# Mutations in a nanobody against the Leptospira UPF0102 protein EHO61_08375

The nanobody (VHH) covers a helix, an adjoining loop and a nearby strand on its target, the Leptospira UPF0102 protein EHO61_08375. All structures and binding effects described here are computed, not measured.

Target sequence: MNRSRENRAKGILGEEVVASFLIREGHTVLARNFRIRIGEADIIARKGEQLFFIEVKHWSSVGFSHPLEVFSAGKRRKMRAVAEAYLNRNVSLKGCSVSFCLAFLNEKRELNFYRNLF

Starting nanobody: QVQLQESGGGLVAAGGSLRLSCAASGNISGILLMGWYRQAPGKERELVASIFLSGSTSYADSVKGRFTISRDNAKNTVYLAMASLKPEDTAVYYCAASALRPVTSGNKYKLGQDYWGQGTQVTVSS

Modelled complex:
């Protein structure tokens, strides 16, 4: 059974939808799958003086009442560490404000995009 | 609605080249994915090549190295450069597009139905 491959293929498509959406909305995609030892960001994008660190969740039937329910306190700390590491490596971006985002693509092909979560 | 207009099909000798074009018009602001499919007589329609607005591409194994998909984002037009054509490439080629549309709130979008062109015939003679 190729469920692992099927899930990976769906995941790849989902990130391409989110990346394309960001580009359509005027963002420049700066990095994909940026990783440090303790964490990662799926997409990093810029629009004007704003820098976006985006978690992509896709093909989930599980709902939530508030998008912050997707992020444990530990996950939030890791995402902040990723942002700090990225800015330390990209000094020209120091003036940008930072937004932590969720892009949620469900099995009904619906995308919810949440900005400034924490 | 989105209208897709294909052009560039025709008759070509084996080993030759053709360049297909597909221009999207109408409510085009939400198109994130465009591509080419083909259907030979008696066969299922198959994906040939696709390109996301992000620039990510995909190709069928049978055309890798011979066909190149590209996109002019400003014109919402995709191109299929076809080289080293074989008689097996003979088919009707269809342009397709998928759009992401807002639904109810400013943060919710639906990846909607696929749009299809009328098709353009490519015939490769031996």
């Amino acid at each position: 059974m190729n469920r692992s491959r099927e899930n990976r293929a769906k995941g790849i498509l989902g990130e391409e939808v989110v990346a394309s959406f960001l580009i359509r909305e005027g963002h420049t995609v700066l990095a994909r799958n940026f990783r440090i030892r303790i964490g990662e960001a799926d997409i990093i994008a810029r629009k004007g003086e704003q820098l976006f660190f985006i978690e992509v969740k896709h093909w989930s039937s599980v709902g939530f009442s508030h998008p912050l329910e997707v992020f444990s306190a530990g996950k939030r700390r890791k995402m902040r560490a990723v942002a700090e590491a990225y800015l330390n490596r990209n000094v020209s971006l120091k003036g940008c404000s930072v937004s932590f985002c969720l892009a949620f693509l469900n099995e009904k092909r619906e995308l919810n995009f949440y900005r400034n979560l924490f | 609605q989105v209208q897709l207009q294909e052009s560039g099909g025709g008759l070509v000798a084996a080993g030759g080249s053709l360049r297909l074009s597909c221009a999207a018009s109408g409510n085009i602001s939400g198109i994130l994915l465009m591509g080419w499919y083909r259907q030979a007589p008696g066969k299922e329609r198959e994906l040939v090549a696709s390109i996301f607005l992000s620039g990510s591409t995909s190709y069928a194994d049978s055309v890798k190295g011979r066909f190149t998909i590209s996109r002019d984002n400003a014109k919402n037009t995709v191109y299929l450069a076809m080289a080293s054509l074989k008689p097996e490439d003979t088919a009707v080629y269809y342009c397709a597009a998928s759009a992401l549309r807002p639904v109810t709130s400013g943060n919710k979008y639906k990846l909607g139905q696929d749009y299809w062109g009328q098709g353009t015939q490519v015939t490769v003679s031996s």

Numbering runs sequentially along each chain and follows no antibody scheme. At the start, the binder's CDR1 and CDR2 meet the target helix around Glu16 to Arg24. CDR3 reaches the same helix and pairs its backbone with the target strand from Arg109 to Phe113. Mutations always refer to the binder, and each candidate is compared with the parent sequence, the best design up to that point.

## 1. L100G/Y109K/G112I

The L100G/Y109K/G112I variant is predicted to bind far less tightly than the parent sequence, and no reliable binding mode emerges. In the parent's CDR3, Leu100 and Tyr109 both rest against target Phe21, while Gly112 only grazes target Arg109. Stripping hydrophobic cover from that ring is a plausible cause, although the three mutations cannot be separated.

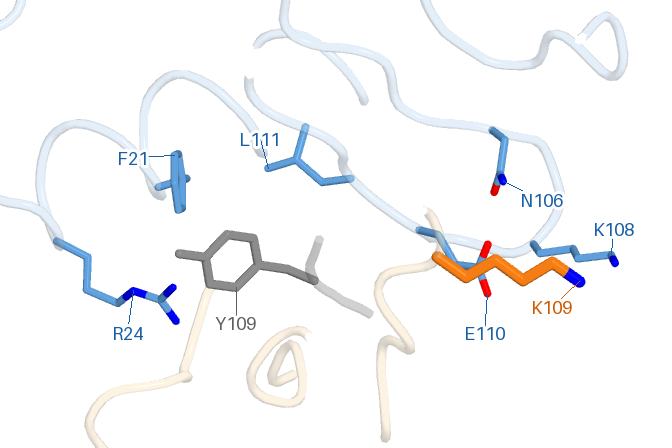
Y109K, laid onto the earlier design's pose near target Phe21, Arg24 and Leu111, with the old side chain gray, the new one orange and target residues blue. Here and below, any dashes link polar atoms that lie close in one sampled model; some don't hold up in repeat predictions, and the text doesn't count them.

## 2. L111V

Swapping in L111V is expected to leave a much weaker binder, which cannot be placed on the target with confidence. Binder Leu111, in CDR3, lies against target Arg109 and forms a backbone hydrogen bond with it. Valine is shorter and branches closer to the backbone, so it may fit this end of the strand pairing poorly.

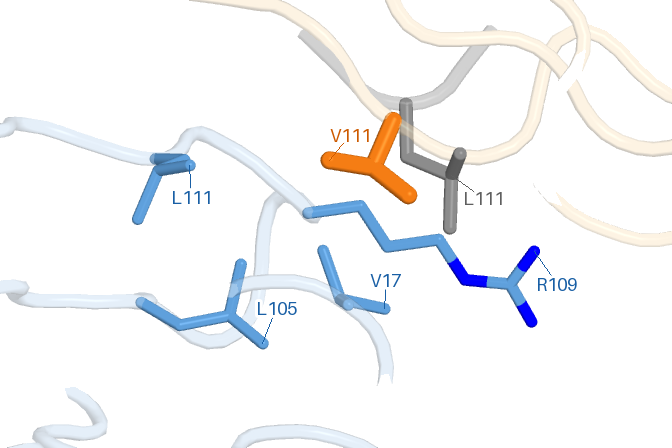
L111V beside target Val17, Leu105 and Arg109.

## 3. S54P/L100V/N107Y

For S54P/L100V/N107Y, predicted binding is far lower, and the complex is uncertain. The parent's Ser54, in CDR2, hydrogen-bonds to target Glu16 and, through the backbone, to target Ser20. Proline has neither a hydroxyl nor an amide hydrogen to offer. The other mutations alter the binder's contacts with target Phe21 and Phe113, so any of the three could be responsible.

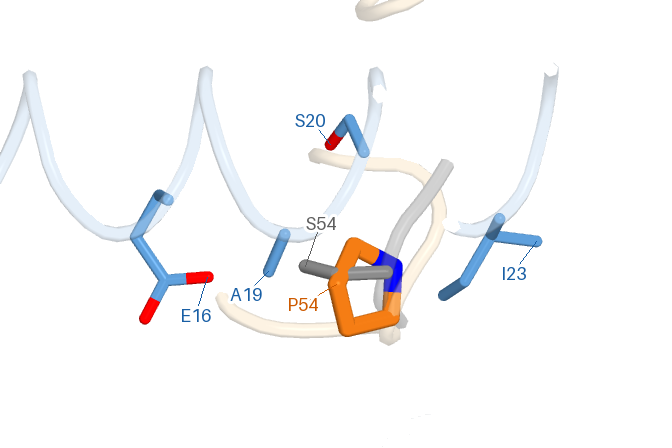
S54P beside target Glu16, Ala19, Ser20 and Ile23.

## 4. N107Y/L111V

In terms of predicted binding, N107Y/L111V is a large step backward, again without a dependable model of the complex. Binder Asn107 and Leu111 hold opposite ends of the strand pairing, at target Phe113 and Arg109. Since L111V is damaging alone, this candidate says little about tyrosine at position 107.

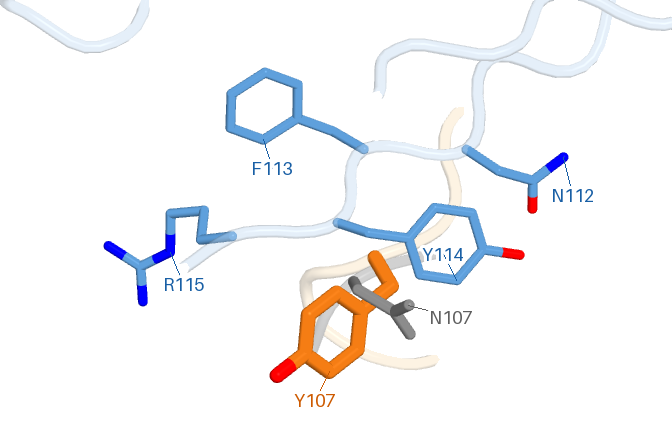
N107Y beside target Asn112, Phe113 and Tyr114.

## 5. F52Y/S98D

Once F52Y/S98D is introduced, the nanobody becomes a tighter binder in the model. In CDR2, Tyr52 keeps the phenylalanine's contacts with target Leu13 and Glu16 but leaves Val17. In CDR3, Asp98 forms a salt bridge with target Arg8, where serine had no lasting contact. Binder Gly30 also gains a backbone hydrogen bond to target Arg24.

The new charge pair may help, as may an aromatic ring with a polar tip, but neither mutation is tested alone. Both are carried into the parent sequence.

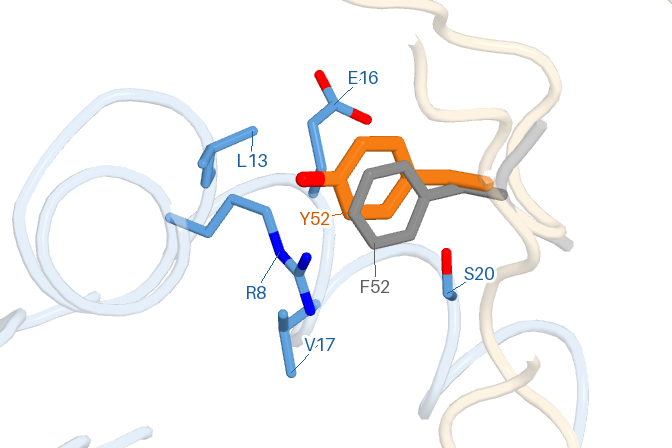
F52Y with target Arg8, Leu13, Glu16 and Val17.

## 6. K108Y/Y109L

The K108Y/Y109L variant should, by prediction, bind much less tightly than the parent sequence. Binder Tyr108 lies against target Asn112 and Tyr114 but cannot reproduce the lysine's salt bridge with target Glu110. Binder Leu109 still touches target Phe21, yet loses the backbone hydrogen bond to target Leu111. The nanobody repositions and its Asp98 separates from target Arg8, suggesting that this stretch of CDR3 helps orient the whole binder.

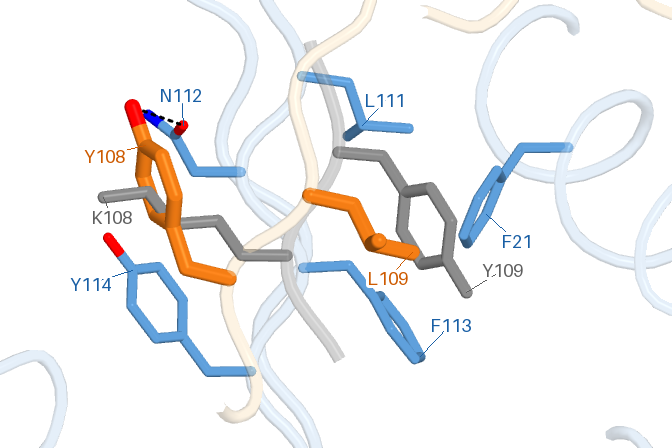
K108Y/Y109L near target Phe21, Leu111, Asn112 and Tyr114, with the old binder laid onto the new pose.

## 7. G30D

Swapping in G30D is predicted to give a stronger binder. This CDR1 position already has a backbone hydrogen bond to target Arg24, and aspartate keeps it while adding a salt bridge to the same arginine. Binder Leu100 and Asn107 also gain contacts with target Leu111 and Phe113, respectively. Charge complementarity is the simplest explanation, and Asp30 joins the parent sequence.

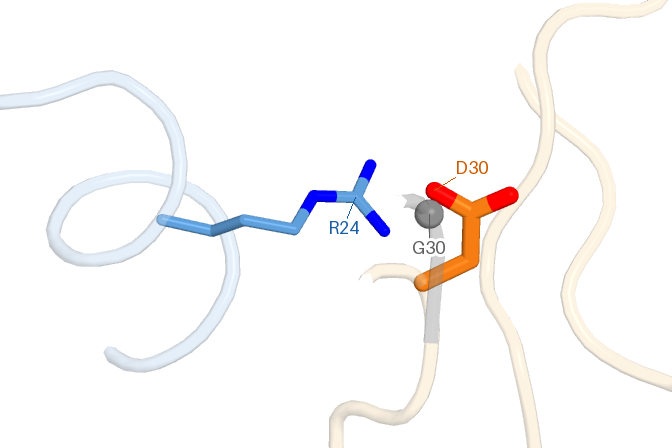
G30D beside target Arg24.

## 8. K108N/Y109P/D114S

For K108N/Y109P/D114S, computed binding is much lower. Binder Asn108 retains contact with target Asn112 but not Glu110, and binder Ser114 gives up the aspartate's salt bridge with target Arg109. Binder Pro109 stays against target Phe21 but loses the backbone bond to target Leu111, consistent with proline's missing amide hydrogen. The binder settles differently, and the contribution of each loss is unresolved.

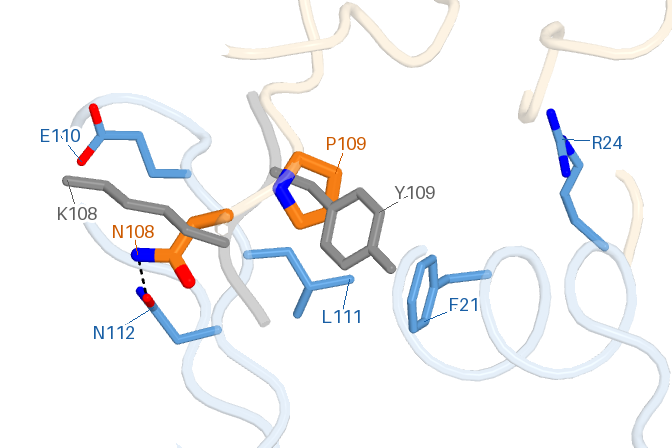
K108N/Y109P near target Phe21, Glu110, Leu111 and Asn112.

## 9. I28V/S54A

In terms of modelled binding, I28V/S54A is a step backward from the parent sequence. Position 28 of CDR1 makes no persistent target contact with either side chain. Binder Ala54 sits against target Ala19 and Ser20 and keeps its backbone hydrogen bond, but lacks the serine's bond to target Glu16. The salt bridge from binder Asp114 to target Arg109 also disappears. Either the missing hydroxyl or an indirect effect of Val28 could contribute.

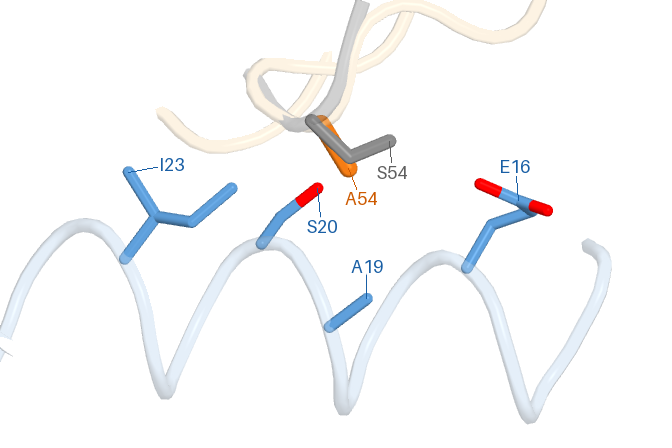
S54A beside target Glu16, Ala19 and Ser20.

## 10. K108I

Once K108I is introduced, the nanobody is predicted to become a far weaker binder. The parent's Lys108 lies along target Glu110 and Asn112 and forms a salt bridge with the glutamate, whereas isoleucine merely brushes target Leu111 and Asn112. This single mutation suggests that the polar face of the strand needs a long, positively charged partner, in keeping with the tyrosine and asparagine candidates.

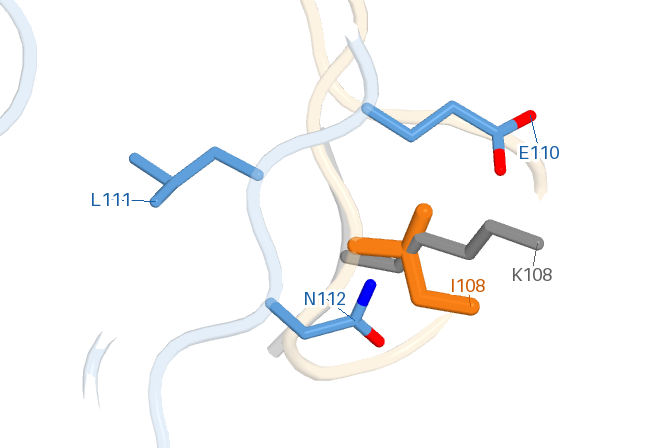
K108I beside target Glu110, Leu111 and Asn112.

## 11. L111F

The L111F variant is expected to bind far less tightly than the parent sequence. Binder Phe111 preserves the leucine's contacts with target Val17 and Arg109, including the backbone bond, and also reaches target Leu105 and Glu110. Elsewhere, however, binder Asp30 loses its backbone bond to target Arg24, and binder Leu33 and Leu100 part from target Ile12 and Leu111. The larger ring may gain local contact at the expense of the overall fit.

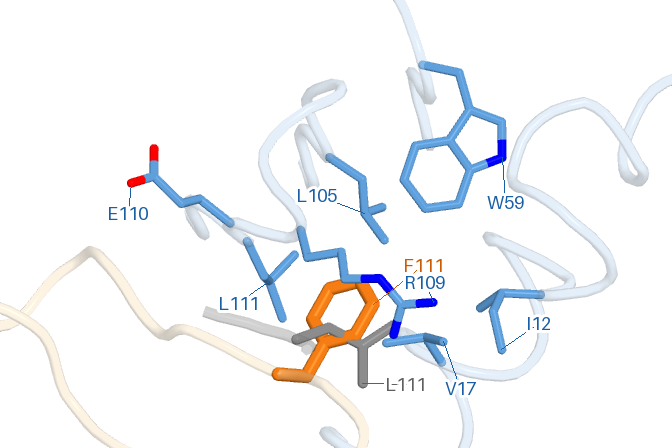
L111F among target Val17, Leu105, Arg109 and Glu110.

## 12. S29K/Y52M

Swapping in S29K/Y52M leaves a much weaker binder in the prediction. Binder Lys29, like the serine, has only marginal contact with target Arg24. Binder Met52 touches target Glu16 and Val17 but loses both the tyrosine's packing against target Leu13 and its hydrogen bond to that residue's backbone. Hydrogen bonds from binder Leu53 and Ser56 to the helix vanish too. An aromatic ring may help seat CDR2, though a cost from Lys29 is not excluded.

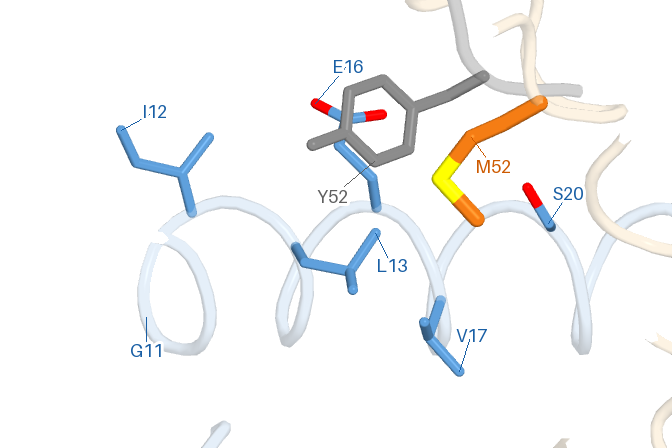
Y52M beside target Leu13, Glu16 and Val17.

## 13. S56H/D98G/Y109K

For S56H/D98G/Y109K, predicted binding is lower. In CDR2, His56 maintains a hydrogen bond to target Glu16 and adds contact with target Leu13. Binder Gly98 removes an aspartate that, in this parent, only skims target Ile12. Binder Lys109 keeps the tyrosine's contacts with target Phe21 and Leu111 but brings a positive charge close to target Arg24. That repulsion may contribute, along with the lost backbone bond between binder Asn107 and target Phe113.

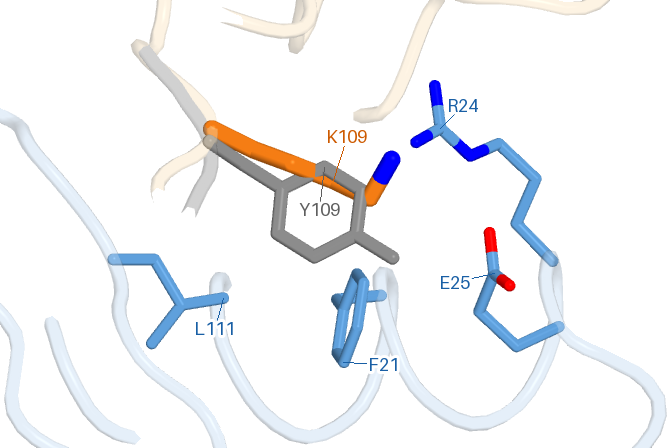
Y109K near target Phe21, Arg24 and Leu111.

## 14. D30L/Y52W

In terms of predicted binding, D30L/Y52W is neither a clear gain nor a clear loss, and the parent sequence is retained. Binder Leu30 keeps the backbone bond to target Arg24 without the salt bridge. Binder Trp52 spans target Leu13, Glu16 and Val17 but lacks the tyrosine's hydrogen bond, and the nanobody moves on the surface. Broader aromatic contact may offset the polar losses, although the pair does not establish this.

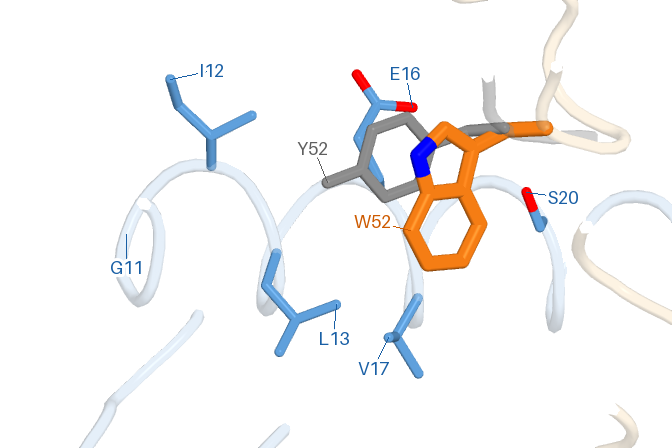
Y52W beside target Leu13, Glu16 and Val17.

## 15. L111Q

Once L111Q is introduced, the nanobody becomes a far weaker binder in the model. Binder Gln111 retains the backbone bond and packing with target Arg109 but loses target Val17. The binder is displaced, and its Leu32, Leu33 and Leu47 leave target Phe21, Ile12 and Gly11, respectively. Taken with the valine and phenylalanine results, this implies that the site needs both the shape and the hydrophobicity of leucine.

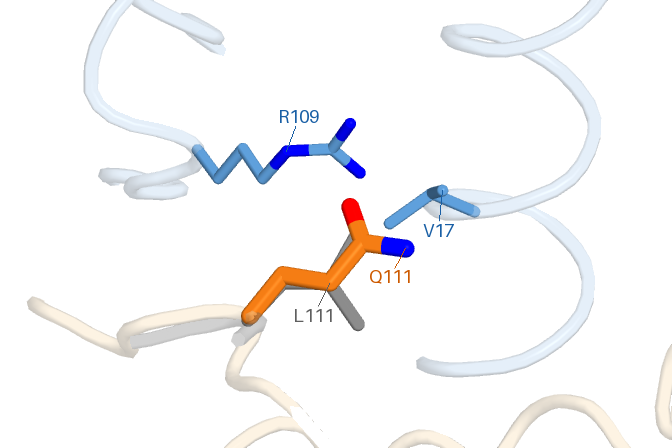
L111Q beside target Val17 and Arg109.

## 16. L32I/S54A/S56G

The L32I/S54A/S56G variant is predicted to bind more tightly than the parent sequence, and all three mutations are kept. In CDR1, Ile32 stays against target Ser20 and exchanges target Phe21 and Arg24 for Val17. Binder Ala54 again rests on target Ala19 and Ser20, while binder Gly56 bonds to target Glu16 through its backbone. Binder Tyr52 regains target Val17.

Smaller CDR2 side chains may let the loop sit snugly on the helix. S54A also appears in the less favorable candidate 9, however, so its effect may depend on its neighbors, or the gain may come from the other mutations.

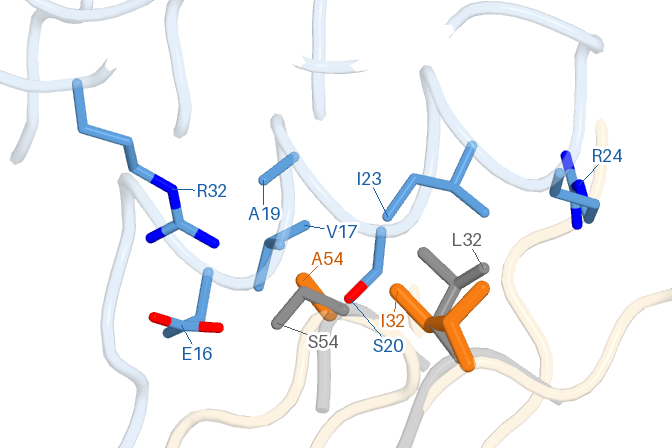
L32I/S54A near target Glu16, Val17, Ala19, Ser20 and Arg24.

## The best design and what the target favors

The best design is G30D/L32I/F52Y/S54A/S56G/S98D. It is predicted to bind far better than the starting nanobody, with a confidently modelled interface.

Final sequence: QVQLQESGGGLVAAGGSLRLSCAASGNISDIILMGWYRQAPGKERELVASIYLAGGTSYADSVKGRFTISRDNAKNTVYLAMASLKPEDTAVYYCAADALRPVTSGNKYKLGQDYWGQGTQVTVSS

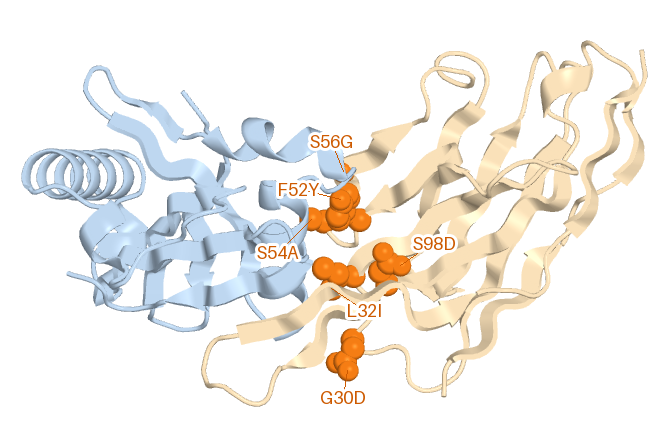
The final complex, with the target pale blue, the binder pale orange and side chains that differ from the start as orange spheres.

Along the target strand, the predictions favor preserving the backbone pairing of binder Asn107, Tyr109 and Leu111. The clearest side-chain preferences are lysine at binder position 108, opposite target Glu110, and leucine at 111. Binder Leu100 and Tyr109 provide hydrophobic cover for target Phe21, though neither is mutated in isolation.

Along the helix, they favor aspartate at binder position 30, facing target Arg24, and an aromatic residue at 52, over target Leu13, Glu16 and Val17. Aliphatic binder residues at 32 and 53 flank target Ser20. Small residues at binder positions 54 and 56, and aspartate at 98, are supported only in combination. The charged partner of Asp98 also varies between models, and is target Arg109 in the final one.

The predictions argue against removing the charge of binder Lys108 or making binder Leu111 shorter, bulkier or polar. More tentatively, they disfavor proline where the backbone hydrogen-bonds to the target, and positive charge near target Arg24.